A minibinder for ribosomal RNA small subunit methyltransferase A

The starting design was an 85-residue minibinder directed at bacterial ribosomal RNA small subunit methyltransferase A. All structures and outcomes described here were predicted by computation, and none was measured.

Target sequence: MTSPRALLTAWNIRAKKQLGQNFLNDPNLARAIVEKAGLNSDDVVLEIGPGLGAITVPAAKAARRVIAVDKDGRIIDLLHTELMAAGIHNVEIREADILRVDLASIHRDASRQLVVMGNLPYNISSQVVVQLIHARRCVDRAVLMLQKEMAQRICAEPGSRDYGRLSVMLGYCAQTQVLMPVRASLFFPAPKIDSTVIGIRFADPPPVRADDEGLLFRVIKAAFGKRRKTLRNALSQSELKLDAATCQRLLTEAQIDPMRRAETLSVPGFVRLSNTIGNHCRLTEKGP

Starting binder sequence: MKEEDLTVNIEIKVRNIEEVAKKYGNGEEVKKKIKELVKKGKKKGIKEAKEEDDLDLIRHVIARFIVKFLKKNGIKVNMKLTVRR

Predicted starting complex, target first:
């Protein structure tokens, strides 16, 4: 009923571009997003960037508890006022930087894996996704609203223009799904680009397990570090400390054409490559 | 719009009563202080909202000022506020 513009005016708040603040202005869409999360009364939701409570209210009605994290202290009192008016009492609001929040602590207190939901600020969305990947033992699934380009990257398949580092990392340890498009006009202020709601369901252990996940993620980063480079050149010019001859040999050993580009290599291909590199590093450290 | 044109009902529960009691004294003194701050915030909020016709927005403006005065005085609350003509 009350628009985001009107609420912000009532609280003397201006949305900040540097915080990526675009508030959802469609209650039917907010309910649809929450329905896609498939919440039940046992779920504990971690909500990233609750804003004015559009998603918060329907999520709190469906779940056991919501923990809502927002960096902007100006919005918190407004959100409390909205929650009280809606008769919502199972929401804990934390004024904090989500990138500094200890997800394991929340998971221990909840005694179950979290359902993560959020309308992510565009400037930190990739960092949040990486945080969830590293904390995935604490997270059952995520339903995230992201800029359309970021969602395309996350959900991309090998060989496509959008396939990149996040595509491979999530393909290793999760299943991703586009859930619905969201037009920019449904936000205040309206962003320049449409958004997409995606679902992420983590798999732990991953279907094809790397010997050393830390090394796998470093290899992925190295492979995508230079656009328009072959895998051999990207790896040899990276922080992995492997010369070009060694990269050629290890790629061949992993049954990967060294002249291929990272964009064409599947997740299992990256796992084989990381395992092959790991074996080499262990053998050379110990010597003959 | 004047204060007497609105019916404003306010229910408050203090979240940090131990800190507030340490600062302001016994329960009667705390109650008196909270009533004083709420009255100031309500009055200022109604004045600020004088050209507003939307009761939900009027409620939010009044809530903003009440919360402002309470927080400035170290009092954290859960507040239910309703506004009627």
């Amino acid at each position: 009923m009350t628009s985001p513009r009107a609420l912000l005016t009532a609280w003397n708040i201006r949305a900040k571009k540097q915080l990526g603040q675009n508030f959802l202005n469609d209650p039917n869409l907010a309910r649809a997003i929450v329905e896609k999360a498939g919440l039940n009364s046992d779920d504990v939701v971690l909500e990233i960037g609750p804003g004015l409570g559009a998603i918060t209210v329907p999520a709190a009605k469906a779940a056991r508890r919501v923990i809502a994290v927002d960096k902007d202290g100006r919005i918190i009192d407004l959100l409390h006022t909205e929650l009280m008016a809606a008769g919502i009492h199972n929401v804990e609001i934390r004024e904090a930087d989500i990138l500094r929040v200890d997800l394991a602590s929340i998971h221990r207190d909840a005694s179950r894996q979290l359902v993560v939901m959020g309308n992510l600020p565009y400037n930190i969305s990739s960092q949040v996704v990486v945080q969830l990947i590293h904390a995935r033992r604490c997270v059952d699934r995520a339903v995230l609203m992201l800029q359309k380009e970021m969602a395309q990257r996350i959900c991309a398949e090998p060989g496509s223009r959008d396939y990149g580092r996040l595509s491979v990392m999530l393909g290793y340890c999760a299943q991703t799904q586009v859930l619905m498009p969201v037009r920019a006009s449904l936000f205040f202020p309206a962003p320049k680009i449409d958004s997409t709601v995606i679902g992420i369901r983590f798999a732990d252990p991953p279907p094809v397990r790397a010997d050393d996940e830390g090394l796998l993620f470093r290899v992925i980063k190295a492979a995508f570090g230079k656009r328009r480079k072959t895998l051999r050149n990207a790896l040899s010019q990276s922080e992995l400390k492997l010369d070009a001859a060694t990269c050629q040999r290890l790629l061949t050993e992993a049954q990967i054409d060294p002249m291929r580009r990272a964009e064409t290599l599947s997740v299992p291909g990256f796992v084989r490559l990381s395992n092959t590199i790991g074996n080499h590093c262990r053998l050379t450290e110990k010597g003959p | 719009m004047k204060e007497e044109d609105l019916t404003v009902n306010i229910e408050i529960k203090v979240r940090n009563i131990e800190e507030v009691a340490k600062k302001y004294g016994n329960g009667e003194e705390v109650k008196k202080k909270i009533k004083e701050l709420v009255k100031k915030g309500k009055k200022k909020g109604i004045k600020e909202a004088k050209e507003e016709d939307d009761l939900d927005l009027i409620r939010h403006v009044i809530a903003r000022f009440i919360v402002k005065f309470l927080k400035k005085n170290g009092i954290k609350v859960n507040m239910k506020l309703t506004v009627r003509r």

The binder laid its third helix across two helices of the target. Binder L57 rested on target T2 and A6, while V61 met A10 and A63 met W11. Binder H60 sat among target L7, W11, T81 and E82, and R64 lay against A10 and W11. Farther along, binder V67 and K71 met target D77, the lysine through a salt bridge, and K80 on the second strand touched target M84.

Each design below was compared with its parent, the best design up to that point. Substitutions always refer to the binder.

Design 1. H60F and L81I were made together. H60 had hydrogen-bonded to target W11 and E82, whereas L81, on the second strand, had no lasting contact. The pair was predicted to leave the binder far less able to bind, and was dropped. No reliable pose emerged. Phenylalanine cannot make histidine's hydrogen bonds, and isoleucine changes how a strand packs, but the two effects could not be separated.

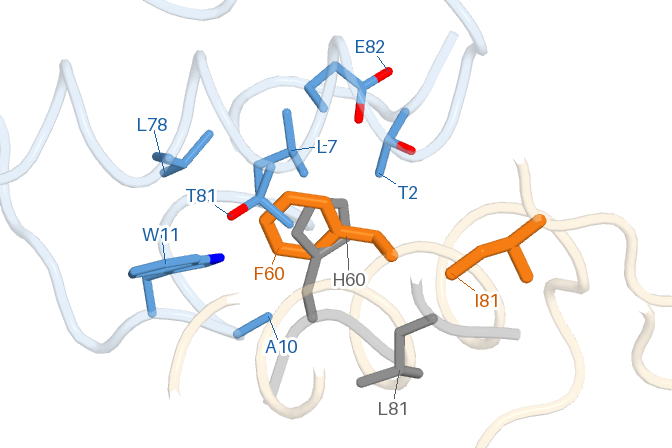
H60F and L81I are shown near target L7, W11, T81 and E82, with old side chains in gray, new ones in orange and target residues in blue. Here and below, any dashes link polar atoms that lie close in one sampled model; the text follows the consensus of the predictions, so the two can differ.

Design 2. H60E, V67I and K80R altered the residues touching the target's W11 and E82 region, D77 and M84, respectively. This binder underperformed the parent in predicted binding and could not be placed with confidence. A glutamate near target E82 may have been repelled, although the other substitutions could have contributed.

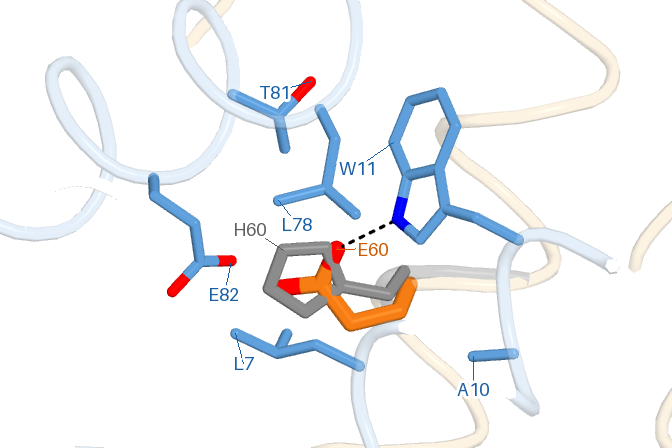
H60E is shown with target L7, W11, T81 and E82.

Design 3. K42I changed a second-helix residue with no steady target contact. R64Y replaced the arginine that packed on target A10 and W11 and hydrogen-bonded to the A10 backbone. Of the two designs, the parent was the better predicted binder by far. The variant had no dependable pose, so its contacts could not show which substitution mattered.

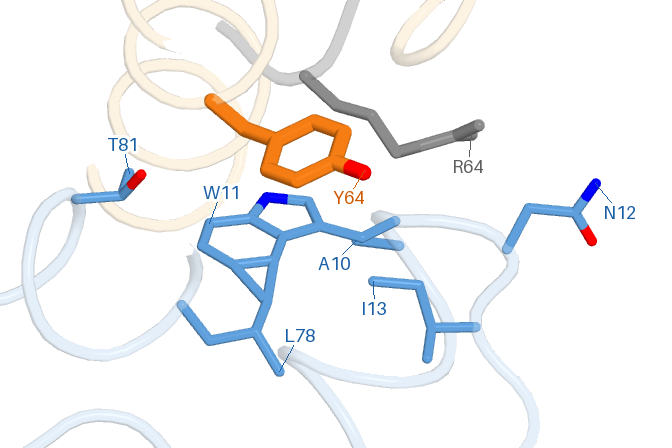
R64Y is shown with target A10, W11, L78 and T81.

Design 4. R64M replaced the same arginine, and M79L changed a strand residue that only grazed target M84. The mutant was expected to bind much less avidly than the parent, and again no convincing pose was found. Methionine may have given up the arginine's hydrogen bond without adding enough packing, but M79L was not tested separately.

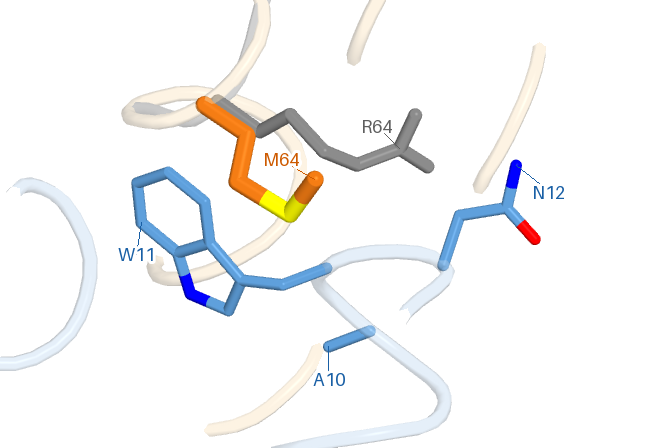
R64M, overlaid on the parent's pose, is shown with target A10, W11 and N12.

Design 5. R64Y was combined with K80I, changing the contacts with target A10 and W11 on one side and M84 on the other. The variant was predicted to be far better able to bind, and became the parent. The pose shifted. Y64 packed on target W11, L78 and T81, while I80 only brushed M84, A85 and G87. Binder K44 gained contacts with target A10 and W11, and E48 with A10. H60 lost its hydrogen bonds to W11 and E82 and its packing on W11.

A broad aromatic ring plausibly suited this largely nonpolar patch. Yet R64Y had also been in design 3, so its effect apparently depended on, or was masked by, the accompanying substitution.

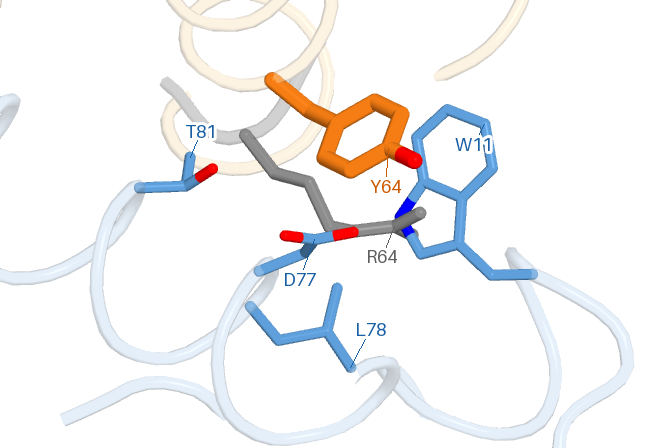
R64Y is shown with target W11, D77, L78 and T81, with the old binder overlaid on the new pose.

Design 6. L57F, H60F and I80K came next, the last restoring the original lysine. L57 had touched target T2, A6 and L7. H60 had packed on L7, L78, T81 and E82 and hydrogen-bonded to the L78 backbone, and I80 had made only glancing contacts. This binder outperformed the parent in predicted binding, and all three substitutions were carried forward.

F57 extended its reach to target A10, F60 added T2 and W11, and K80 packed on G87. Binder R59 and A63 gained target A85, while K44 and E48 lost their new contacts. The two rings probably covered the nonpolar surface more fully, though neither was tested alone. Unlike in design 1, F60 here came with F57, Y64 and an unchanged L81.

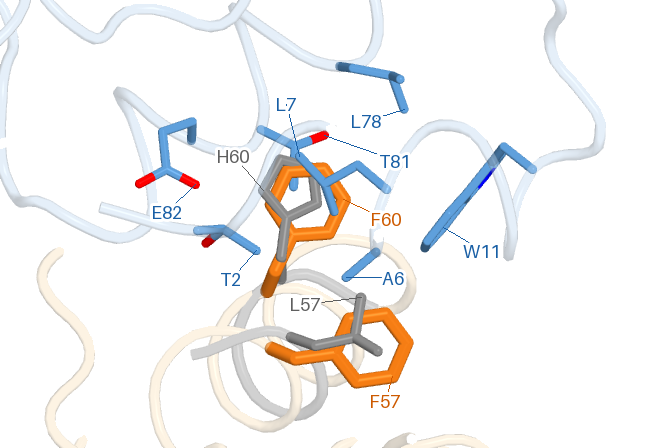
H60F and L57F are shown with target T2, A6, L7, W11, L78, T81 and E82.

Design 7. I17P in the first helix and K76P in a loop replaced residues with no sustained target contact. The parent was by far the stronger predicted binder, and the variant had no reliable pose. Proline restricts the backbone and lacks the amide hydrogen that a helix uses, so damage to the binder's fold was a plausible cause.

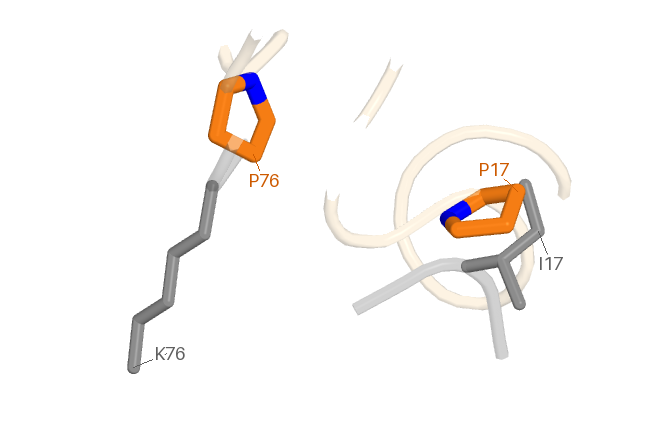
I17P and K76P are shown, with no target residue close enough to draw.

Design 8. A21L and E36K changed the first and second helices, at positions with no steady hold on the target. The mutant was expected to bind about as well as the parent, which was retained. Neither new residue made a lasting contact, consistent with tolerant positions outside the interface.

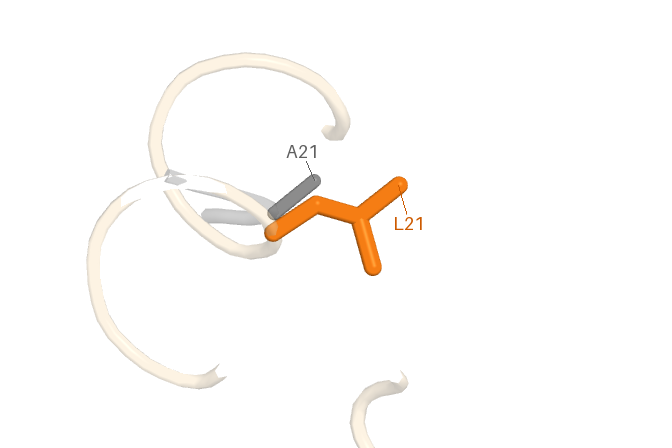
A21L is shown, with no target residue near enough to appear.

Design 9. A21L was paired with L81I. A21 lay outside the interface, but L81 now made a backbone-to-backbone hydrogen bond with target A85. The variant was predicted to be far less able to bind and had no trustworthy pose. Because A21L had been tolerated in design 8, suspicion fell on L81I, which was also in design 1. Isoleucine branches next to the backbone and may have disturbed the strand's packing or position.

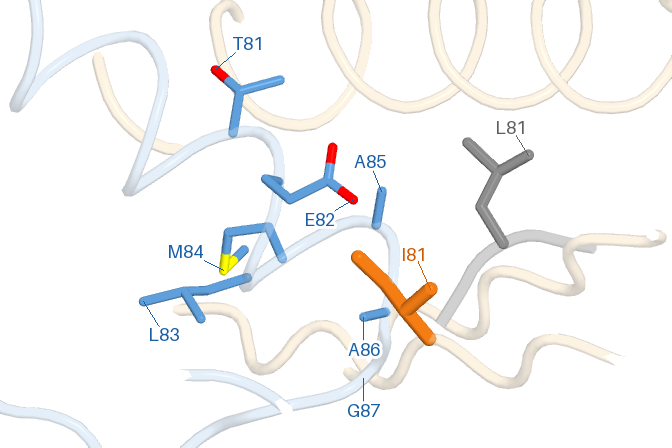
L81I, overlaid on the parent's pose, is shown with target M84, A85, A86 and G87.

Design 10. K40E and E48V in the second helix were combined with K76P. None of the old residues touched the target consistently. This binder fell far short of the parent in predicted binding and could not be placed reliably. Contacts offered no explanation. K76P was shared with design 7, but was never isolated.

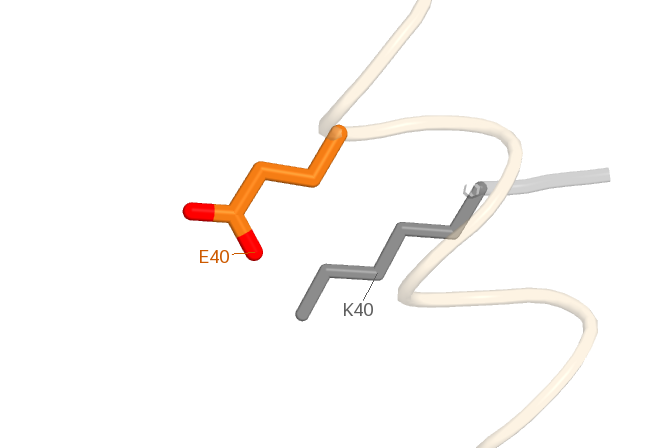
K40E is overlaid on the parent's pose, with no target residue close enough to draw.

Design 11. D56E, F57L and K71Y all lay in the third helix. D56 had packed on target M1 and made a backbone hydrogen bond to T2. F57 had covered T2, A6, L7 and A10, and K71 had rested on H80. The modelled comparison strongly favored the parent.

E56 hydrogen-bonded to the M1 backbone, but L57 scarcely reached T2 and A6, and Y71 only skimmed H80. Binder K80 lost target G87, and L81 lost its bond to A85. Gains by binder E48, Y64 and V67, on target A10, L78 and H80 respectively, apparently did not compensate. Reduced coverage at position 57 was one likely contributor.

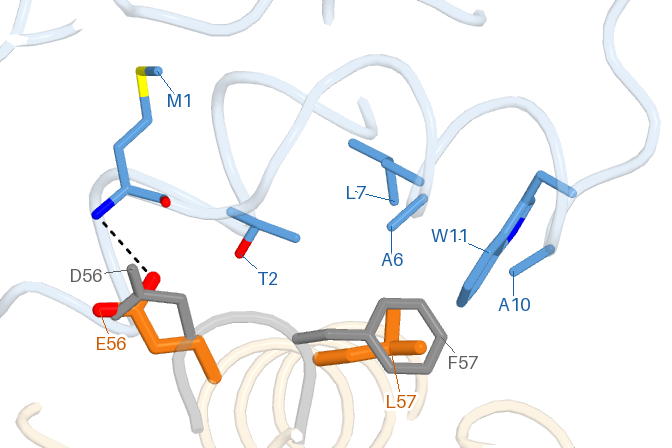
F57L and D56E are shown with target M1, T2, A6, L7 and A10.

Design 12. D56Y, Y64K and V67I replaced residues touching target M1 and T2, W11 and T81, and M84, respectively. The mutant was expected to bind much less avidly than the parent. Y56 packed on M1 and T2 without the hydrogen bond, K64 kept only W11, and I67 touched T81 and M84. Binder F57 lost target L7, and F60 lost T2. A flexible lysine probably replaced the ring poorly, though the other substitutions may also have loosened the fit.

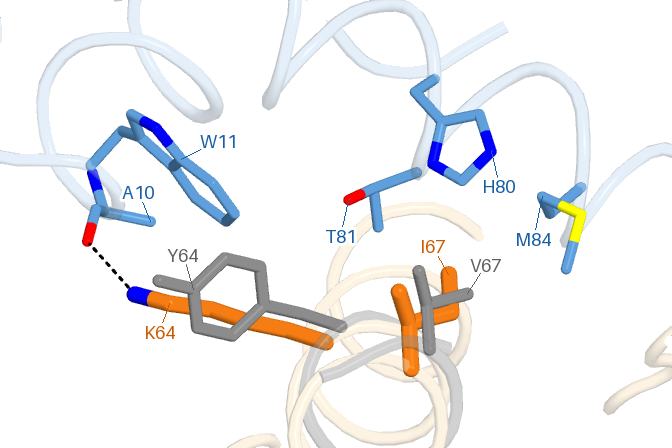
Y64K and V67I are shown with target W11, H80, T81 and M84.

Design 13. K50H changed a loop residue that grazed target T9, and V77I a strand residue that grazed M84. The pair was predicted to leave the binder far less able to bind. H50 made no steady contact. I77 packed on M84, but binder Y64 lost target T81 and K80 lost G87. Extra bulk may have nudged the binder aside, although these small changes hardly explained so large a drop.

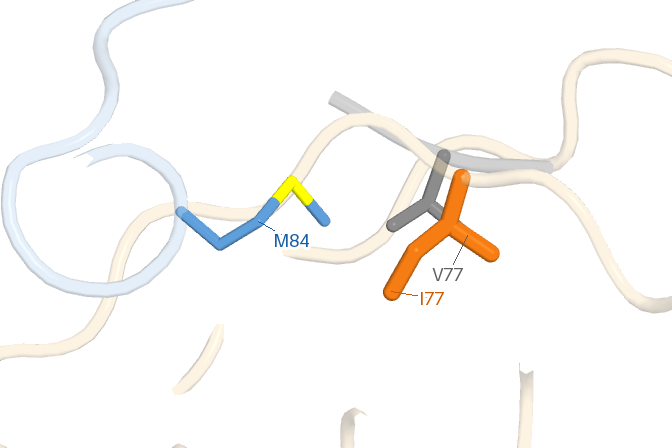
V77I is shown with target M84.

Design 14. R59Y replaced an arginine that formed a salt bridge with target E82 and packed on A85. M79W replaced a methionine that packed on target M84 and made a backbone hydrogen bond to H89. This binder greatly underperformed the parent in predicted binding and had no credible pose. Tyrosine could not keep the salt bridge, and tryptophan may have crowded the strand. Either could have been responsible.

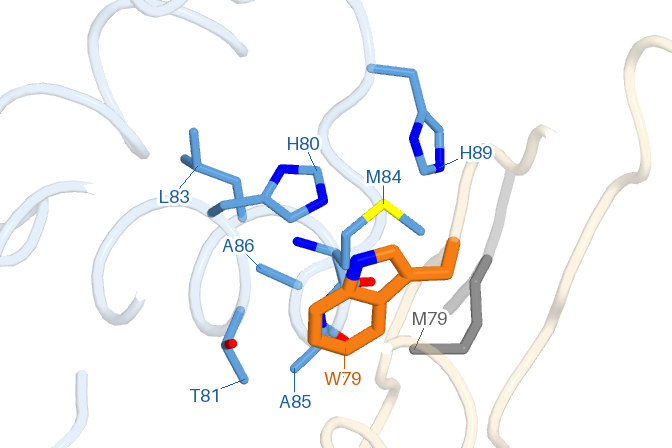
M79W, overlaid on the parent's pose, is shown with target H80, M84, A85 and H89.

The best design overall was design 6, which differed from the start by L57F, H60F and R64Y. It had a confidently modelled interface and was predicted to bind far better than the starting design.

Final binder sequence: MKEEDLTVNIEIKVRNIEEVAKKYGNGEEVKKKIKELVKKGKKKGIKEAKEEDDLDFIRFVIAYFIVKFLKKNGIKVNMKLTVRR

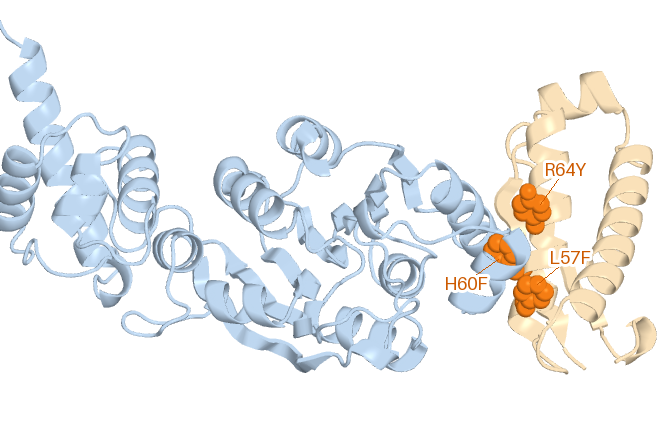
The whole final complex is shown with the target in pale blue, the binder in pale orange and the side chains that differ from the start as orange spheres.

For this target, the predictions favored aromatic side chains along one face of the binder's third helix: F57 over target T2, A6, L7 and A10, F60 among L7, W11, L78, T81 and E82, and Y64 against W11 and T81. Around them, the favored design kept binder D56 at the target's N-terminus, a positive R59 opposite target E82, a small A63 against A85, V67 on M84 and K71 on H80. On the strand, binder M79 and L81 supplied backbone hydrogen bonds to target H89 and A85.

The predictions disfavored designs with isoleucine at binder position 81, glutamate at 60, methionine or lysine at 64, leucine or tryptophan at 79, or prolines at 17 and 76, as well as those giving up F57 or R59. Because these substitutions all came in combinations, the evidence supported the arrangement as a whole more firmly than any single residue.